# Substitutions at a nanobody's interface with a DUF1585 protein

The starting design is a 113-residue nanobody that sits against a bacterial DUF1585 domain-containing protein, mainly through its second complementarity-determining region (CDR2). The structures here are models, so every effect on binding is a prediction, not a measurement.

Target sequence: MPLKDALVAAPQSDLNGLPATATAGVITSRQAARAFFIAGTNRAMFRFTLLNHLCLDLEQVKDTSRAADRVRQDIPRSPGGDSRLFLNNCVGCHAGMDPLVQAYAYYDYDEAAGRLLYTPDQVRPKYLINADNFKPGYVTPDDQWDNYWRAGPNALLGWDSALPGSGNGAKSLGVELANSQAFASCQAKKVFKAVCLREPVDSADHAQIAAMSDSFRANNYSLKRLFAESAVYCRGE

Starting nanobody: QVQLVESGGGLVQPGRSLRLSCAASGYNFDNSIMAWYRQAPGKQRELVASIIDEELIDYADSVKGRFTISRDNGKNTVYLQMNSLKPEDTAVYYCNVNLSDYWGQGTQVTVSS

Folding the sequences together gives this model.
């Protein structure tokens, strides 16, 4: 099974008790759910997604060029009466992150049940956007997400222009992320490290990873080919 | 502490070329996002080009096909090759790491006849 299909198409509902429409591969697995959704820490889950699937940390993808029109209500705009804290320390991450993580708006981790809770059509309070943060009438009443990173400095992540750049729910967000160039490059780097048992260090290593990334995309995201190509390269050492 | 030092700017005639360099220190240059921004007088700073690696590069529409961003991780340096320069490219050019708040002095590029 190609890694892209495993990320977005795996039927996790049989394993974690969620409906098939609510599962999104690793993001909704039981171990990830417990580690990252406890007490509504969806920032942690999103950061996990970036690190593990796009090979980037949230601090690297800050974007202050975008108006903060979809920052969640639970992020204070003037903590202690001072908007400089929000503008200097928070908005760069949240302006892009919060529109994307709206995809998780129906999820919370239920400690008593030991699994992810899914409440369709009931946005968890931390994902509401209220009039205090936007002009009257703007409301995000569902799990509709937008990828604001398709414009501005994060356009370099190579988003697929054939996709709409928005959707509903974690599964469609997974499709958006998995079709990016950044995903393909990240998988190539991770396979290189796993097979060659070292970090890439020179221009030849980086060129090999770039070629593997291109091959991965061209060959239907085949992880098996990615391992094989890396093994051939490392054998010559 | 992060340090970014831009160089290579100058006064040139339209149609000519310049190559800007940014020497970076005080952070892990590998796997960083490097970018060039520019700011003309009275205007907001704007993104010109960005790079992670050979597969992850982006350009502003106004410079696409004329400018090329590249990096040399061995020298901790990012470059901007600017060809077919136009008066509209006149600005102070800044490099940036990881879309951060750290800015160097910049380097002035002036394109006029």
């Amino acid at each position: 099974m190609p890694l892209k299909d495993a990320l977005v198409a795996a039927p996790q509902s049989d394993l974690n008790g969620l409906p098939a429409t609510a599962t999104a591969g690793v993001i909704t697995s039981r171990q990830a759910a417990r580690a990252f959704f406890i007490a509504g820490t969806n920032r942690a889950m999103f950061r996990f997604t970036l690190l593990n699937h796009l090979c980037l940390d949230l601090e690297q993808v800050k974007d202050t060029s975008r108006a903060a029109d979809r920052v969640r209500q639970d992020i204070p705009r003037s903590p202690g009466g001072d908007s400089r804290l929000f503008l200097n320390n928070c908005v760069g991450c949240h302006a892009g992150m919060d529109p994307l993580v709206q995809a998780y708006a129906y999820y919370d981790y239920d400690e008593a049940a030991g699994r992810l809770l899914y409440t369709p059509d009931q946005v968890r309070p931390k994902y509401l956007i209220n009039a205090d943060n936007f002009k009257p009438g703007y409301v995000t009443p569902d799990d509709q997400w937008d990828n604001y990173w398709r414009a501005g400095p994060n356009a370099l992540l190579g988003w697929d222009s054939a996709l709409p750049g928005s959707g509903n729910g974690a599964k469609s967000l997974g499709v958006e992320l998995a079709n990016s160039q950044a995903f393909a490059s990240c998988q190539a780097k991770k396979v290189f490290k796993a097979v060659c048992l070292r970090e890439p260090v020179d221009s030849a290593d980086h060129a090999q990873i770039a070629a593997m990334s291109d091959s991965f995309r061209a060959n239907n995201y085949s992880l098996k080919r990615l391992f094989a190509e890396s093994a051939v390269y490392c054998r010559g050492e | 502490q992060v340090q970014l030092v831009e160089s290579g700017g100058g006064l040139v005639q339209p149609g000519r070329s310049l190559r800007l360099s940014c020497a970076a220190s005080g952070y892990n240059f590998d796997n960083s996002i490097m970018a060039w921004y520019r700011q003309a007088p009275g205007k907001q700073r704007e993104l010109v080009a960005s790079i992670i690696d050979e597969e992850l590069i982006d350009y502003a529409d106004s410079v696409k096909g004329r400018f090329t961003i590249s990096r040399d991780n061995g020298k901790n340096t990012v470059y901007l090759q600017m060809n077919s320069l136009k008066p509209e490219d006149t600005a102070v050019y800044y490099c940036n790491v990881n879309l951060s708040d750290y800015w160097g002095q910049g380097t002035q590029v002036t394109v006029s006849s």

Residues are numbered sequentially along each chain, without an antibody numbering scheme.

In CDR2, Ser50, Ile52, Leu56 and Asp58 gather around target Leu156, and the binder's Leu56 also reaches target Leu157, Gln181 and Ala182. Binder Asp53 forms a salt bridge with target Lys189, while binder Glu55 lies against target Gln181 and Ala210.

In CDR1, Ile33 touches target Leu156 and the target's own Leu56. The backbone of binder Asn31 hydrogen-bonds to target Gln60, as does Asn98 of CDR3. Framework Leu47 and CDR3 Leu99 rest on target Pro153.

A script chooses the substitutions. Each mutant is built on, and compared with, the best design so far, called the incumbent.

## CDR2 and the helices around target Gln181 and Ala210

The Glu55Met mutant is predicted to bind more strongly than the starting design. The glutamate lies close to target Asp214, an acid facing an acid. Methionine keeps the contacts with target Gln181 and Ala210 but carries no charge. Relief of that repulsion plausibly explains the gain, which comes even though binder Ile33 and Leu56 lose touch with target Leu156. Met55 is carried forward.

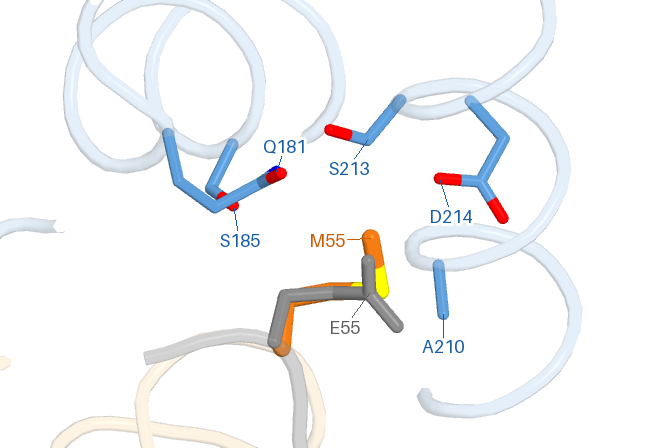
Glu55Met near target Gln181, Ala210 and Asp214, with the old side chain in gray, the new one in orange and target residues in blue. The close-ups each come from a single predicted structure, whose polar contacts are dashed; a bond that most other predictions lack is treated as absent in the text.

There is reason to expect that Ile33Ala/Leu56Val makes binding far weaker. In the incumbent, Ile33 rests on target Leu56 and Gln60, and binder Leu56 on target Leu157, Gln181 and Ala182. The mutant has no reliable modeled pose, so its contacts are unknown. Both substitutions shorten a hydrophobic side chain and could leave gaps, but their effects cannot be separated here.

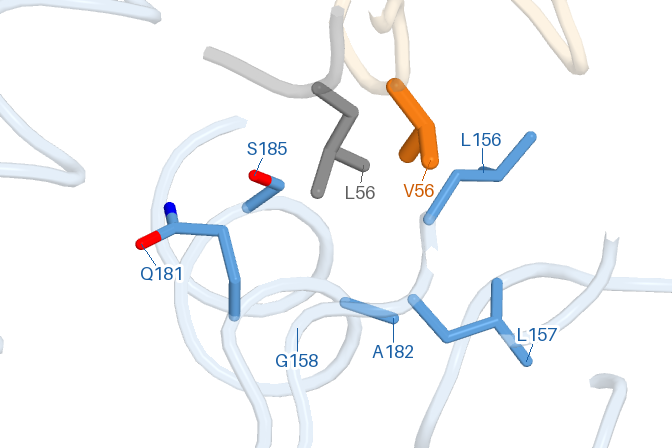
Leu56Val beside target Leu156, Leu157, Gln181 and Ala182.

## CDR3 and CDR1 around target Gln60

For Asn98Met, the predicted effect on binding is strongly unfavorable. The asparagine lies against target Gln60 and hydrogen-bonds to it, whereas the mutant cannot be placed on the target with confidence. Methionine is longer and has no amide, which suggests that this spot suits a compact polar group.

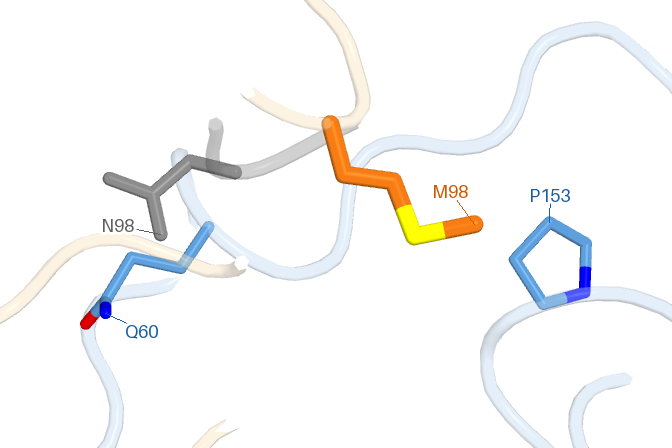
Asn98Met with target Gln60 and Pro153.

With Ser32Asp/Ile33Tyr, modeled binding deteriorates. Position 32 only grazes target Gln60, whether as serine or aspartate. Tyr33 keeps the isoleucine's contact with Gln60, gives up target Leu56, reaches Leu156 and Pro153, and hydrogen-bonds to the backbone of that proline.

Elsewhere, binder Asn98 loses its hydrogen bond to target Gln60, and binder Ser50 leaves target Leu156. These losses may outweigh both the new contacts and the removal of a repulsion between binder Asp30 and target Glu199. Neither substitution can be blamed individually, and the incumbent stands.

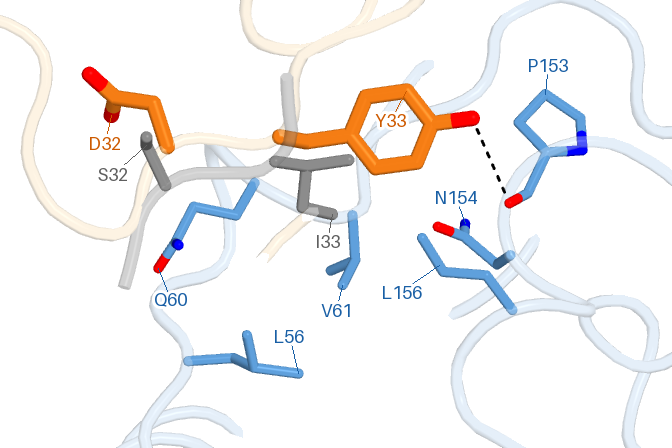
Ser32Asp/Ile33Tyr with target Leu56, Gln60, Pro153 and Leu156.

## CDR2 from target Pro153 to His206

The Ile52Leu mutant has higher predicted affinity than the incumbent. Isoleucine touches target Leu56 and Leu156, while leucine keeps only Leu156. Around it, binder Ile33 regains Leu156, Leu47 picks up target Gly152, and Met55 trades target Gln181 for Ser185. Binder Ser50 leaves Leu156, and the repulsion between binder Asp30 and target Glu199 disappears.

Leucine branches one carbon farther from the backbone than isoleucine, and that shape may let its neighbors settle more comfortably. Leu52 joins Met55 in the incumbent.

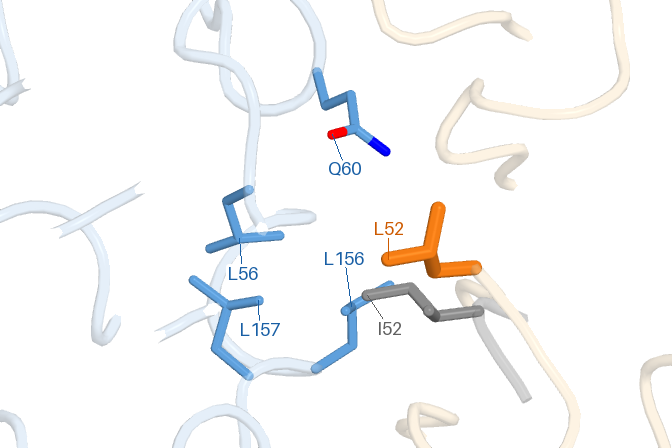
Ile52Leu with target Leu56, Gln60, Leu156 and Leu157.

The Met55Thr mutant comes out comparable to the incumbent in predicted binding. Methionine lies against target Ser185 and Ala210. Threonine hydrogen-bonds to Ser185, keeps Ala210 and adds Ile209. That two such different neutral residues perform alike supports the idea that the earlier gain came from removing the charge. Met55 is retained.

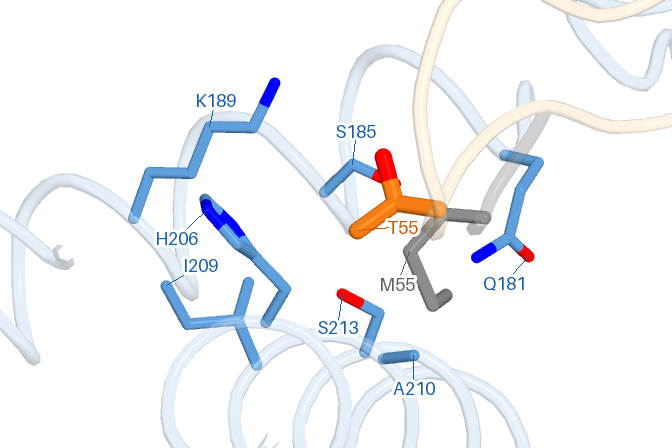
Met55Thr with target Ser185, Ile209 and Ala210.

Ser50Trp is expected to weaken binding greatly. In this incumbent, the serine nestles against target Pro153 and hydrogen-bonds to its backbone. No trustworthy pose emerges with tryptophan. The likely explanation is that a bulky double ring cannot fit where a small hydroxyl approaches the target's main chain.

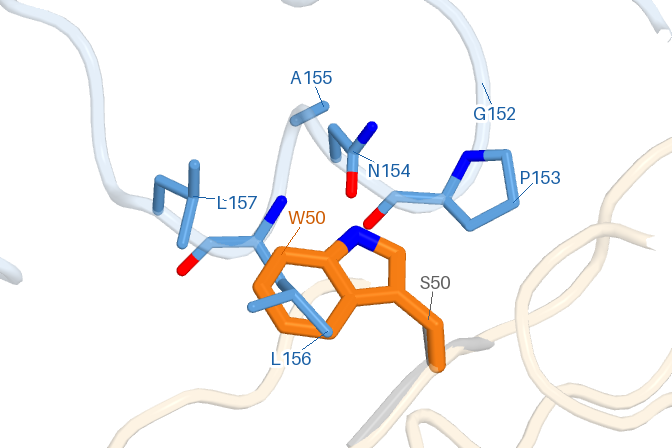
Ser50Trp laid onto the earlier design's pose, with target Gly152, Pro153 and Leu156.

The computed verdict on Leu52Asn is strongly unfavorable. Leucine makes a hydrophobic contact with target Leu156, and the asparagine mutant has no dependable pose. Asparagine is roughly leucine's shape, but its amide needs hydrogen-bond partners that a leucine side chain cannot supply. Position 52 therefore appears to need nonpolar character as well as a suitable shape.

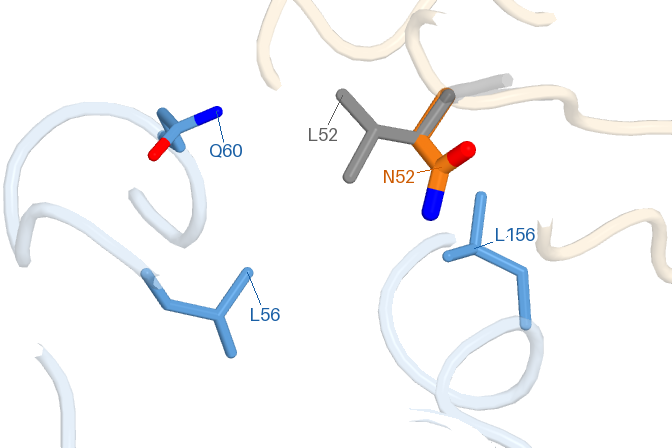
Leu52Asn laid onto the earlier design's pose, with target Leu56, Gln60 and Leu156.

With Met55Tyr/Ile57Tyr, predicted binding improves. Tyr55 keeps the methionine's contact with target Ser185 and leaves Ala210, extending instead along Lys189, His206 and Ile209 and hydrogen-bonding to His206. Position 57 only brushes target Leu156 before and after. Binder Leu56 loses contact with Leu156, and binder Asp58 with target Ala155.

An uncharged ring with a polar tip suits this mixed helical surface, so Tyr55 is the more plausible source of the gain, although no mutant separates the two substitutions. Both tyrosines pass into the incumbent.

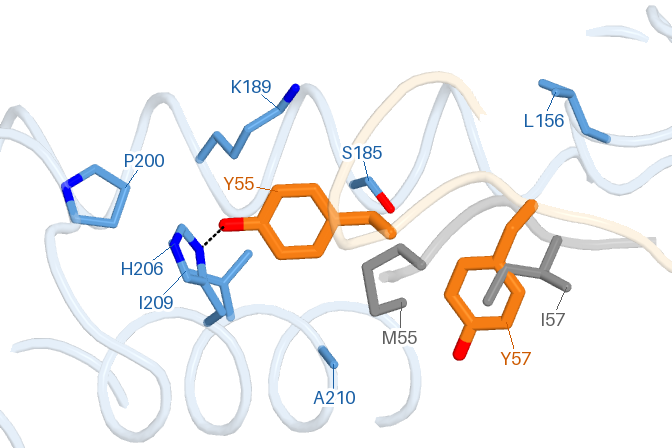
Met55Tyr/Ile57Tyr with target Leu156, Ser185, Lys189, His206 and Ile209.

## CDR2 between target Leu157 and Ala182

The Leu56Ile mutant has much lower predicted affinity. The binder's leucine spans target Leu157, Gln181 and Ala182. Isoleucine keeps Leu157 and Ala182 and adds Leu156 and Ser185, but misses Gln181. Meanwhile, binder Leu52 comes off target Leu156, and binder Leu47 off target Gly152 and Pro153. Since the two isomers are the same size, the trouble is probably shape, with branching near the backbone disturbing the surrounding fit.

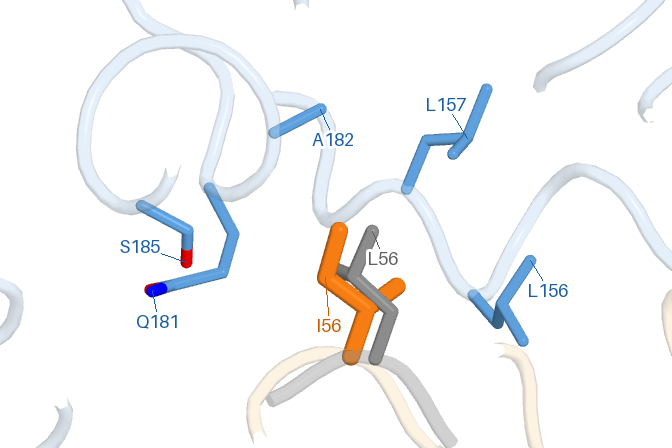
Leu56Ile with target Leu156, Leu157, Gln181, Ala182 and Ser185.

Ile33Met/Leu56Ile is predicted to be a far weaker binder than the incumbent. Met33 touches target Leu156 just as the isoleucine does, and Ile56 repeats the contacts seen in the previous mutant. Binder Leu52 shifts from target Leu156 to target Leu56. Binder Leu47 loses target Gly152, while binder Leu99 gains Pro153. Leu56Ile alone is enough for a large predicted loss, so this shows only that Met33 does not rescue it.

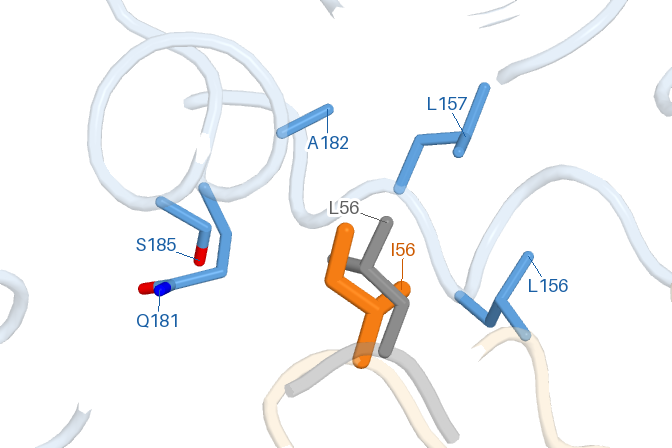
Leu56Ile, from the Ile33Met/Leu56Ile mutant, with target Leu156, Leu157, Ala182 and Ser185.

One can expect Ile51Leu/Leu56Met to make binding weaker. Position 51 is at the fringe of target Leu156 with either side chain. Met56 retains target Leu157 and Ala182 and adds Leu156, but it too misses Gln181. The predicted loss is milder than with Ile56, perhaps because an unbranched chain adapts more easily, though Leu51 may also play a part.

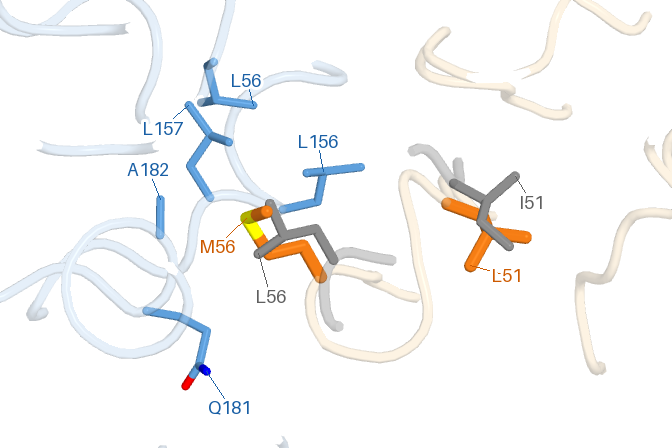
Ile51Leu/Leu56Met with target Leu156, Leu157, Gln181 and Ala182.

## CDR3 near target Thr64

Asp101Tyr is judged neutral for predicted binding. The aspartate makes only glancing contact with target Asn88. Tyrosine lies on target Thr64 and hydrogen-bonds to the backbone of target Leu87. These added contacts bring no clear benefit, for reasons the model does not reveal, and Asp101 stays.

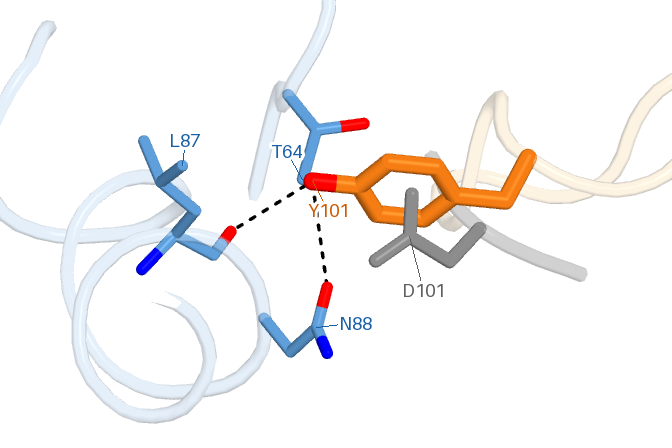
Asp101Tyr with target Thr64, Leu87 and Asn88.

## CDR2 beside target Leu157

With Leu56Thr, modeled binding deteriorates sharply. Threonine touches target Leu156 and Leu157 but falls short of Gln181 and Ala182, both of which leucine reaches. Binder Leu52 again loses target Leu156. Threonine branches near the backbone, as isoleucine and valine do, and is also shorter and more polar than leucine, so it probably fills this space poorly.

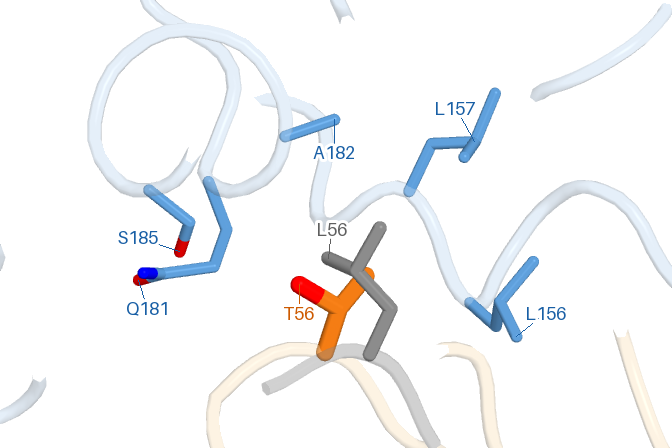
Leu56Thr with target Leu156, Leu157, Gln181 and Ala182.

## What the target asks of a binder

The best design carries Ile52Leu/Glu55Tyr/Ile57Tyr. It has a confidently modeled interface and is predicted to bind far better than the starting nanobody.

Final nanobody: QVQLVESGGGLVQPGRSLRLSCAASGYNFDNSIMAWYRQAPGKQRELVASILDEYLYDYADSVKGRFTISRDNGKNTVYLQMNSLKPEDTAVYYCNVNLSDYWGQGTQVTVSS

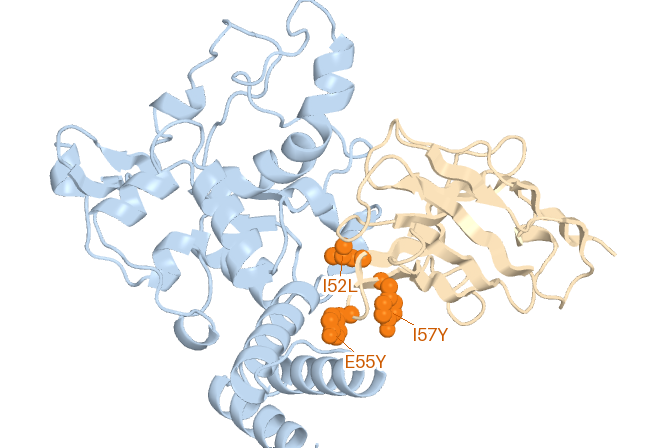
The whole final complex, with the target in pale blue, the binder in pale orange and the side chains that differ from the start as orange spheres.

The predictions favor a closely fitted hydrophobic center. Binder Leu52 and Ile33 cover target Leu156, while binder Leu56 spans target Leu157, Gln181 and Ala182. Leucine is the preferred residue among those tried at both 52 and 56. At position 55, the models favor an uncharged side chain, and the best design places tyrosine there against target His206 and Ile209, with a second tyrosine of uncertain value at 57.

Polar contacts surround this center. Binder Asp53 pairs with target Lys189, and the backbone of binder Asn31 bonds to target Gln60, though neither position is varied here. In the final model, binder Asn98 hydrogen-bonds to the backbone of target Lys62, and binder Ser100 bonds to target Thr64.

The predictions argue against an acid at 55 near target Asp214, a polar amide at 52, great bulk at 50, methionine in place of Asn98, and branching next to the backbone at 56. On this surface, a new contact seems worth little if it displaces the ones around it.